# A minibinder against a Pseudoalteromonas phenolica diguanylate cyclase

Target, diguanylate cyclase: MIHDERKLVEKLNFEIDKRKKLEEKLSYEANHDHLTKLGNRKSCFENFENITKTLPFLLYFDLDNFKIANDKFGHKTGDKVLVDIAQSMCDSFGQNNCFRLGGDEFIAFSKAYPQDIELLRRTLLEPILEFGVGISIGVAKAEDGLTPDEIMHLADENMYKDKAHKIIRHQSRT

Starting binder: SEELVKKISDAIKEANPDMMEIVSDIYNVLFNGEGPLASEENAKLSEEEKAAKFAKRASRAATANGLQIQGAIKELVEEDAQ

Predicted structure:
């Protein structure tokens, strides 16, 4: 009698704990990138306005030549590049302020405009220099009257200008 | 090694106290296994290896945030190695 009731309570507690762990896993996976452990696209956009209240500068990042590096060194090395750049971003901006949108695109939020973009670029790239991967950076400020989409578009445009300028500079040096 | 971490943390706090959340995150990941970037690889490191990683990551964070204390951090690392 008492042993049967204790076994039932233990079974119920096991199932409750199992359900809690599953719910936590599903919530984590819904809000984080599996490879880099950064916030994902969904989490970035859902929290965008709250984050920018205290961290009004959005930095948009794109890796230069990432596909070429994948083709040359293999996808396992490409995954390591993504993980290493994610770690550099967390060290620079804080782990809760960094997001991976997909592929080789990343976002960080900051309290201040970067004082030296070239120094930031070198600092972020330091752990992955050997793979010939660069990084393009665009910055926009979240200001009253701008929607999240408008702020993202400005940062993306500035990132694209940065990418285009480096392509021209690289070709001139060759 | 614990003294090195404290000295670096104090140097960053003096230069920009707003960075202390980043510094704390680096510390917790390396020493307490806390945070989304904590890993089993960090747990296997010696205390000396963790302090060296802390110094490198804290220096990177300081540089990215416009602090010019990389030389001071390097001196602290060198003094601790003696």
């Amino acid at each position: 009698m008492i042993h049967d009731e204790r076994k039932l309570v233990e079974k119920l507690n096991f199932e409750i704990d199992k359900r809690k762990k599953l719910e936590e896993k599903l919530s984590y996976e819904a809000n984080h990138d599996h490879l880099t452990k950064l916030g994902n696209r969904k989490s970035c956009f859902e929290n965008f306005e709250n984050i920018t209240k205290t961290l009004p500068f959005l930095l948009y990042f794109d890796l230069d030549n990432f596909k070429i590096a994948n083709d040359k060194f293999g996808h396992k090395t490409g995954d390591k590049v993504l993980v290493d750049i994610a770690q550099s971003m967390c060290d620079s901006f804080g782990q809760n302020n960094c997001f991976r949108l997909g592929g080789d695109e990343f976002i960080a939020f900051s309290k201040a405009y970067p004082q030296d973009i070239e120094l930031l670029r070198r600092t972020l790239l330091e752990p992955i220099l050997e793979f010939g991967v660069g990084i393009s950076i665009g910055v926009a400020k979240a200001e009253d009257g701008l929607t999240p989409d408008e702020i993202m578009h400005l940062a993306d445009e500035n990132m694209y200008k940065d990418k285009a300028h480096k392509i021209i500079r690289h070709q001139s040096r060759t | 090694s614990e003294e090195l971490v404290k000295k670096i943390s104090d140097a960053i706090k003096e230069a920009n106290p707003d960075m202390m959340e980043i510094v704390s995150d680096i510390y917790n990941v390396l020493f307490n296994g806390e945070g989304p970037l904590a890993s089993e690889e960090n747990a296997k490191l010696s205390e000396e290896e963790k302090a060296a990683k802390f110094a490198k990551r804290a220096s990177r964070a300081a540089t990215a945030n416009g602090l010019q204390i990389q030389g001071a951090i390097k001196e602290l690392v060198e003094e601790d190695a003696q």

All structures and binding effects here were computed and would need experiments to confirm them.

## Helices 1 and 3 and the intervening loop

With Pro17Lys, Ile22Lys and Ala64Leu, the modelled complex seemed more tightly bound than the start, which had no reliable pose. Lys22, in binder helix 1, hydrogen-bonded to the target's Ser92 backbone and lay against Gly94. Leu64, in helix 3, packed against target Ser92 and Phe93, while Lys17 made no lasting contact. A polar anchor beside a hydrophobic one may have settled the pose, though no substitution was tested alone. This design became the current lead.

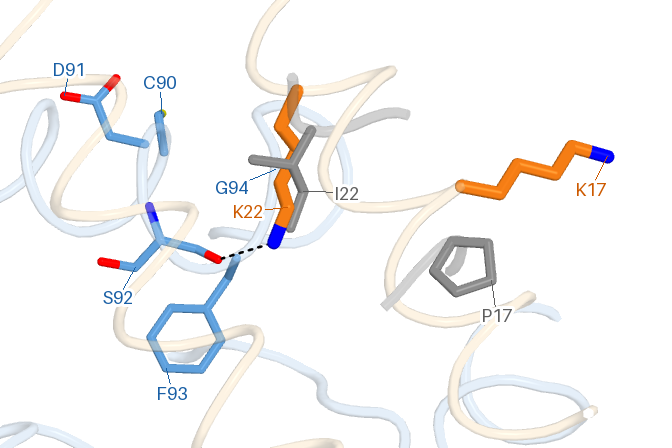
Ile22Lys and Pro17Lys with target Cys90 to Gly94, showing old side chains in gray, new ones in orange and target residues in blue. Only one of the repeated predictions is pictured each time, with dashes for its possible hydrogen bonds; the text goes by what most predictions agree on, which may be fewer bonds.

The Ala38Ser design, modelled with the target, was seemingly a stronger binder and took over as the current lead. Neither residue at this loop position touched the target steadily, and neighbouring Leu37 stopped packing against target Cys90, so the contacts did not explain the gain.

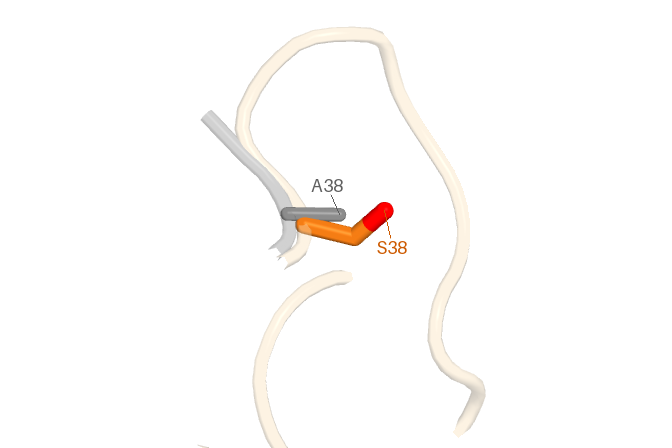
Ala38Ser, with no target residue near enough to draw.

## Helix 3 and its surroundings

Benchmarked against the current lead, the design with Arg60Glu, Ala61Tyr and Gln68Asn ranked far lower for predicted binding and had no dependable pose. Arg60 had formed salt bridges with target Asp91 and Glu126, which a glutamate would probably repel. Ala61 had shared a backbone hydrogen bond with Asp91, and Gln68 a hydrogen bond with target Ser110 that a shorter amide might miss.

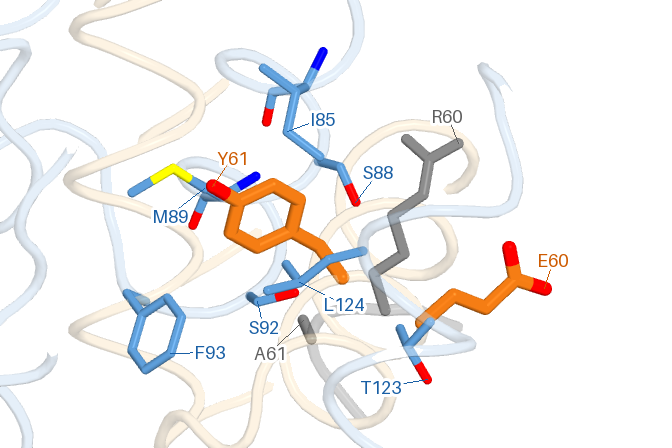
Arg60Glu and Ala61Tyr laid onto the lead's pose, with target Ser88, Ser92, Phe93 and Thr123.

Introducing Ile26Leu, Ala61Lys and Lys74Leu sharply decreased predicted affinity, leaving the pose uncertain. Ile26 had rested on target Asp91, while Lys74 had only grazed target Gln115. Ala61 had been within backbone-bonding distance of the target, so lysine, like tyrosine, may have been too bulky.

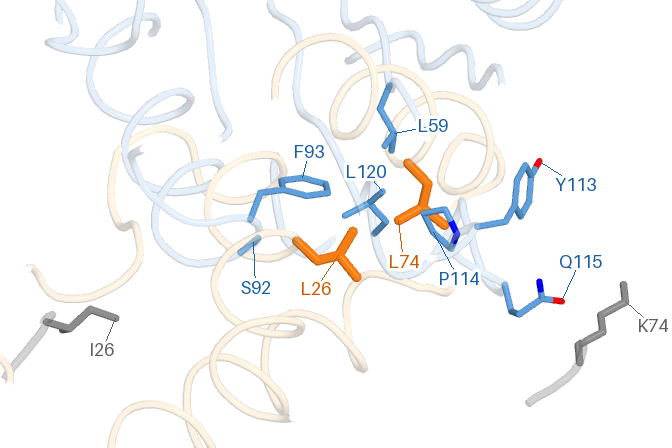
Ile26Leu and Lys74Leu laid onto the lead's pose, with target Ser92, Phe93 and Tyr113 to Gln115.

With Leu37Asn, Gly71Asn and Ala72Leu in place, predicted binding fell steeply and no clear pose emerged. Binder Leu37 had brushed target Lys37 and Gln95. Gly71 and Ala72 had lightly touched the target loop around Ala112, where larger side chains may have lacked room.

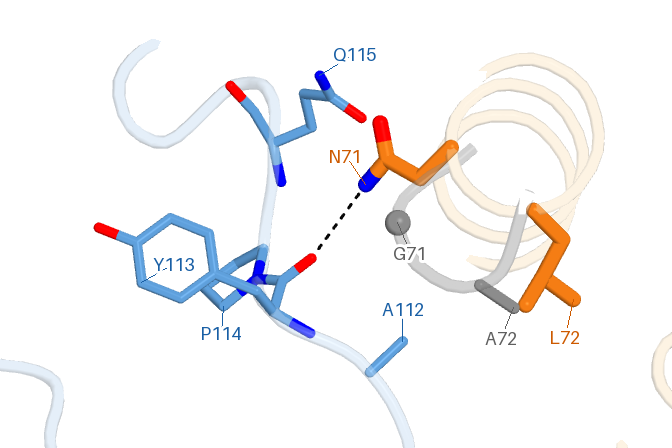
Gly71Asn and Ala72Leu with target Ala112 to Gln115.

With Ile26Leu, Lys56Gln and Ala72Thr, the modelled complex seemed more loosely bound. Gln56 hydrogen-bonded to target Glu126 but gave up the lysine's salt bridge and packing. Leu26 lost the contact with target Asp91, while Thr72 skimmed Ala112 as alanine had. Either loss could have contributed.

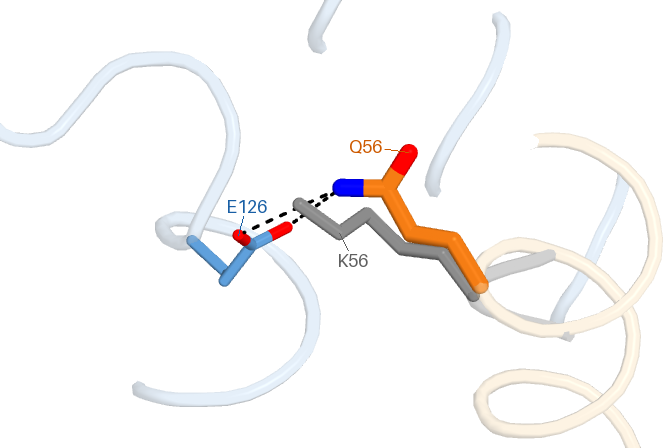
Lys56Gln with target Glu126.

The design with Asp18Tyr, Arg57Gln and Arg60Asn was seemingly a much weaker binder, with no settled pose in the model. Asp18 had paired with target Lys111, Arg57 with Asp91, and Arg60 with Asp91 and Glu126. Neutral replacements could form none of these salt bridges, suggesting that complementary charge mattered.

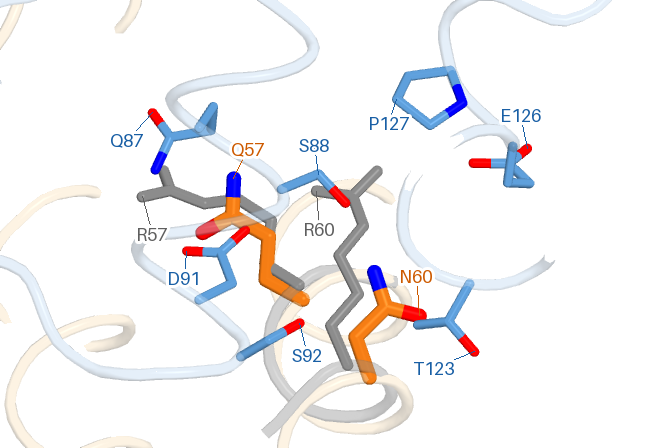
Arg60Asn and Arg57Gln laid onto the lead's pose, with target Gln87, Asp91 and Glu126.

## Isoleucines in helices 3 and 1

Against the current lead, Ile73Thr ranked far lower for predicted binding and gave no reliable pose. Ile73 had made no steady target contact, so the interface offered no explanation. The smaller, polar threonine may have weakened the binder's own core.

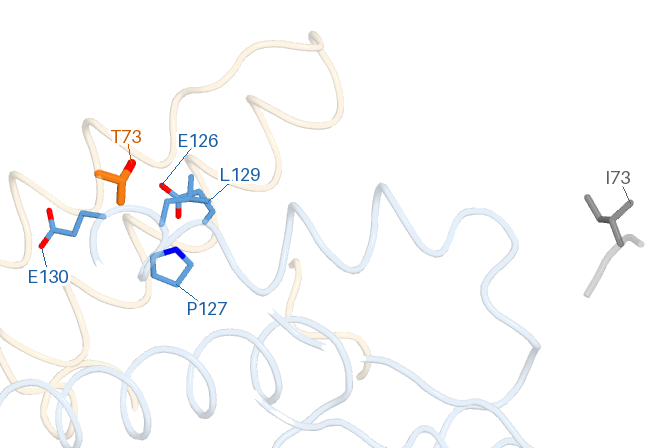
Ile73Thr laid onto the lead's pose, with target Glu126, Pro127, Leu129 and Glu130.

Introducing Ile26Ala greatly decreased predicted affinity and left the binder's placement unclear. Ile26 had packed against target Asp91, and in this sequence context the pose may have depended on that contact or on the side chain's support of helix 1.

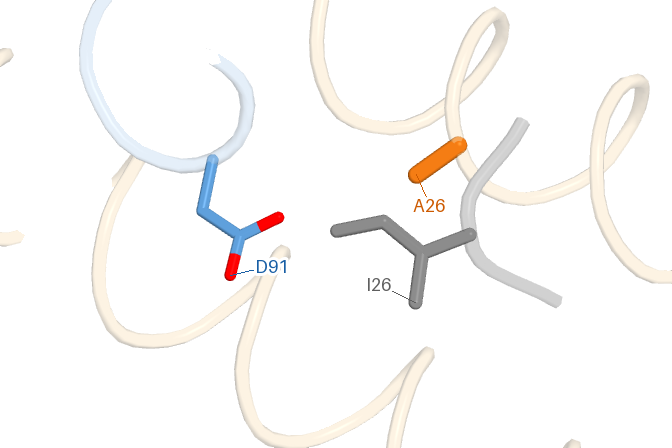
Ile26Ala with target Asp91.

## The charged rim and hydrophobic centre

With Arg57Tyr, Leu64Ser and Gly71Gln in place, predicted binding dropped sharply, with no convincing pose. Tyrosine could not reproduce Arg57's salt bridge to target Asp91 and may also have lost its hydrogen bond to Gln87. Serine offered little to cover target Phe93, and glutamine added bulk beside the Ala112 loop.

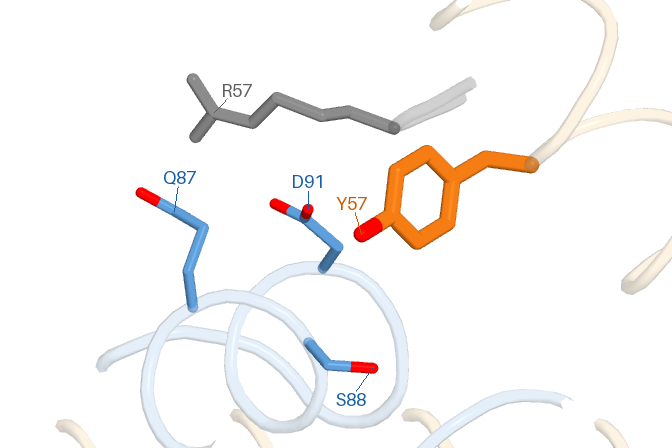
Arg57Tyr laid onto the lead's pose, with target Gln87, Ser88 and Asp91.

With Glu14Ser, Gln70Phe and Glu75Trp, the modelled complex seemed far more loosely bound and its pose was uncertain. Glu14 and Glu75 had formed salt bridges with target Lys111 and Lys141 respectively, and Gln70 had lain against Gln115. Uncharged and aromatic replacements probably suited these polar partners poorly.

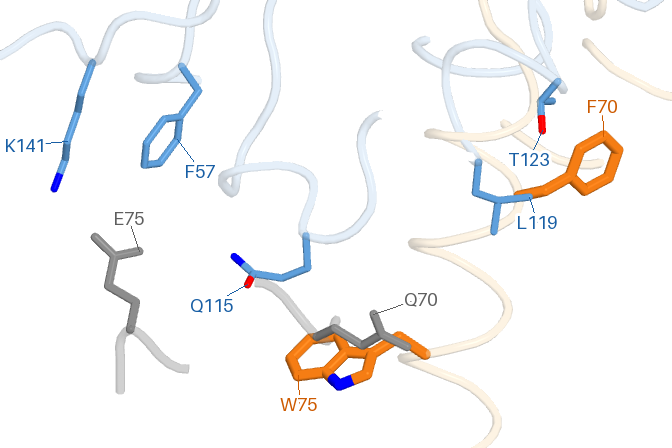
Glu75Trp and Gln70Phe laid onto the lead's pose, with target Phe57, Gln115 and Lys141.

The design with Lys22Leu, Arg60Trp and Leu64Ile was seemingly a far weaker binder, modelled without a dependable pose. Leucine could not supply Lys22's side-chain hydrogen bond to target Ser92, nor tryptophan Arg60's salt bridges. Isoleucine branches closer to the backbone than leucine and may have fitted target Phe93 less well.

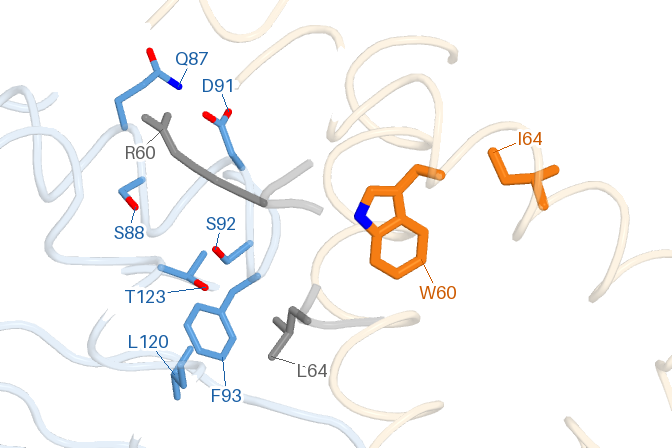
Arg60Trp and Leu64Ile laid onto the lead's pose, with target Asp91, Ser92, Phe93 and Thr123.

Compared with the current lead, the design with Glu14Leu, Lys22Arg and Glu75Arg ranked far lower for predicted binding. Arg22 bonded to the backbones of target Asp91 and Ser92 and packed more widely. Binder Pro36 and Arg60 gained contacts with target Gln95 and Pro127, while Ala61 lost its backbone bond. Leu14 merely packed against target Lys111, and Arg75 only grazed Phe57, so the two lost salt bridges may have outweighed the added contacts.

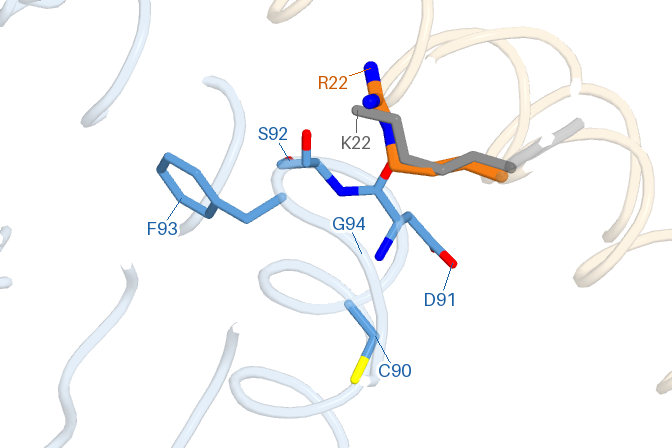
Lys22Arg with target Cys90 to Gly94.

Introducing Glu14Arg, Leu37Ile and Glu75Asp strongly decreased predicted affinity and left no clear pose. Arg14 put a positive charge where glutamate had paired with target Lys111. Asp75 kept its charge but may have been too short to reach target Lys141. Binder Leu37 had been only a marginal contact.

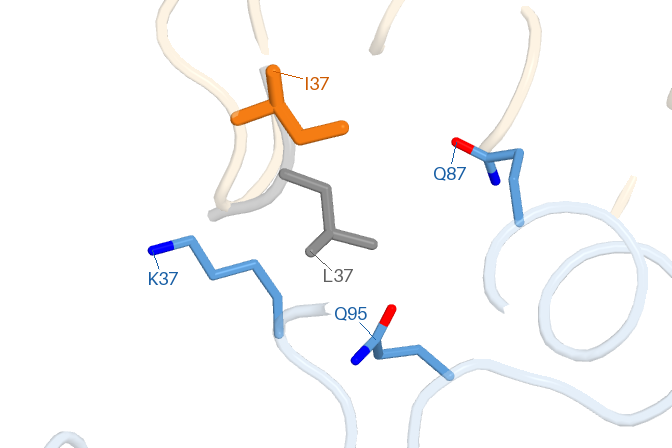
Leu37Ile laid onto the lead's pose, with target Lys37, Gln87 and Gln95.

## Around target Lys111 and Pro114

With Ala15Leu, Ile26Ala and Ser59Glu in place, predicted binding rose greatly, and this design became the current lead. Leu15 packed against target Lys111, where alanine had made no steady contact, plausibly using the lysine's hydrocarbon stem. Ala26 lost the Asp91 contact, and position 59 had no steady partner before or after.

Elsewhere, Leu64 gained target Pro114 and Leu67 formed a backbone hydrogen bond with Gln115, while Arg57's packing on Gln87 and Ala61's backbone bond disappeared. The binder may have shifted toward the Pro114 loop, making Ile26 dispensable. Ile26Ala had been harmful alone, so its effect apparently depended on its companions, though neither could be credited individually.

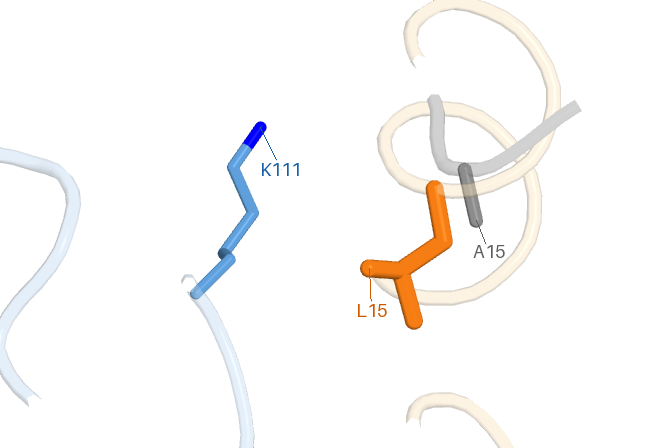
Ala15Leu with target Lys111.

With Lys22Leu, Thr63Leu and Gly71Ile, the modelled complex seemed much more loosely bound and had no settled pose. Lys22 had bonded to the target's Ser92 backbone and covered Ser92 to Gly94, while Thr63 had packed against Leu119. The lost hydrogen bond or crowding at positions 63 and 71 could have been responsible.

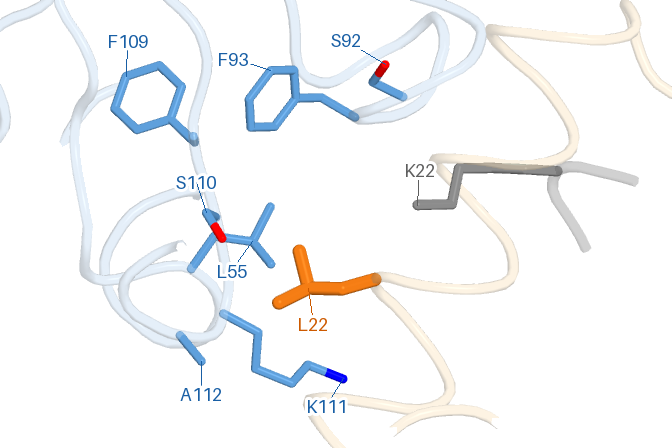
Lys22Leu laid onto the lead's pose, with target Ser92, Phe93 and Phe109 to Ala112.

The design with Leu15Glu, Arg57Asn and Gly71Leu was seemingly a much weaker binder, with an unreliable modelled pose. Glutamate might have paired with target Lys111, but offered less hydrophobic surface than Leu15. Asn57 shortened a side chain that had rested on target Asp91, and Leu71 again added bulk beside the loop.

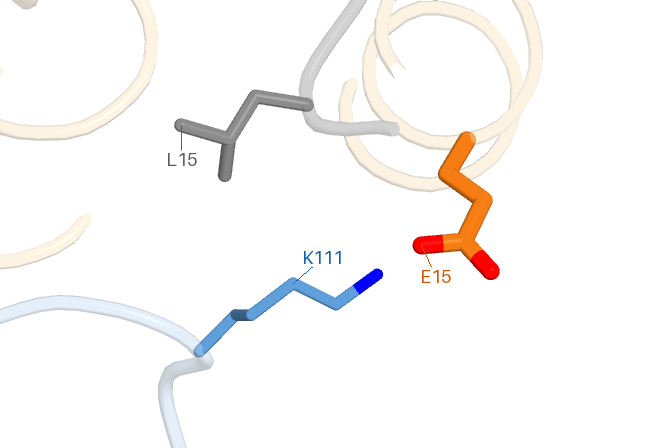
Leu15Glu laid onto the lead's pose, with target Lys111.

Benchmarked against the current lead, the design with Glu14Lys, Leu64Ile and Lys74Gly ranked far lower for predicted binding and lacked a convincing pose. Lys14 replaced a salt-bridge partner of target Lys111 with a like charge. Ile64 reshaped the side chain that had touched target Ser92, Phe93 and Pro114. Lys74 had made little contact, but glycine may have loosened helix 3.

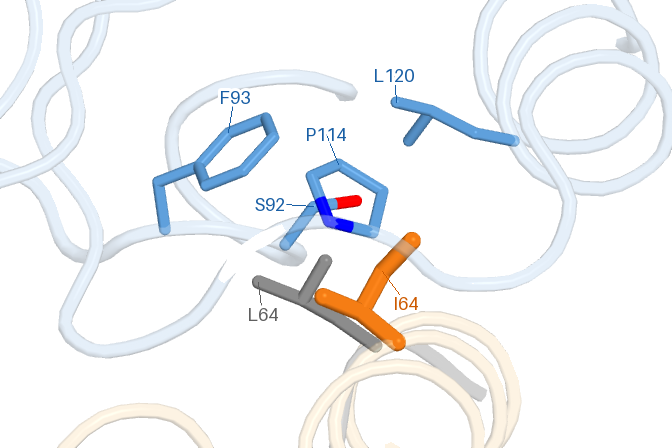
Leu64Ile with target Ser92, Phe93, Pro114 and Leu120.

## What the target favors

The best design carried Ala15Leu, Pro17Lys, Ile22Lys, Ile26Ala, Ala38Ser, Ser59Glu and Ala64Leu. It had a confidently modelled interface and was predicted to bind far better than the start.

Its sequence: SEELVKKISDAIKELNKDMMEKVSDAYNVLFNGEGPLSSEENAKLSEEEKAAKFAKRAERAATLNGLQIQGAIKELVEEDAQ

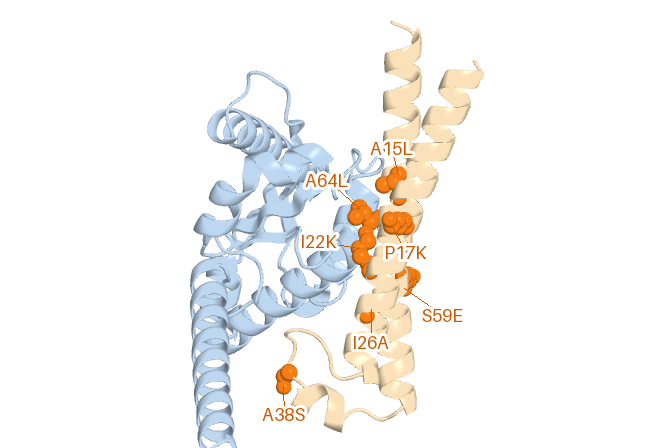
The whole final complex, with the target in pale blue, the binder in pale orange and side chains differing from the start as orange spheres.

The predictions favor a hydrophobic centre on helix 3, with binder Leu64 against target Phe93 and Pro114, Leu67 against Pro114 and Leu120, and Thr63 against Leu119. Hydrogen bonds surround it, from Lys22 to the target's Ser92 backbone, Gln68 to Ser110, and the Leu67 backbone to Gln115, on which Gln70 also rests.

At the rim, they favor matched charges. Binder Glu14 and Asp18 pair with target Lys111, with Leu15 packed alongside, and Glu75 pairs with Lys141. Binder Arg60 bridges target Asp91 and Glu126, while Arg57 lies against Asp91.

They disfavor removing or reversing these charges, replacing Leu64 even with isoleucine, and enlarging Ala61 or Gly71, although all those substitutions came in combinations. Single substitutions argue for keeping Ile73 hydrophobic and Ser38 in the loop, and against shrinking Ile26 without accompanying changes.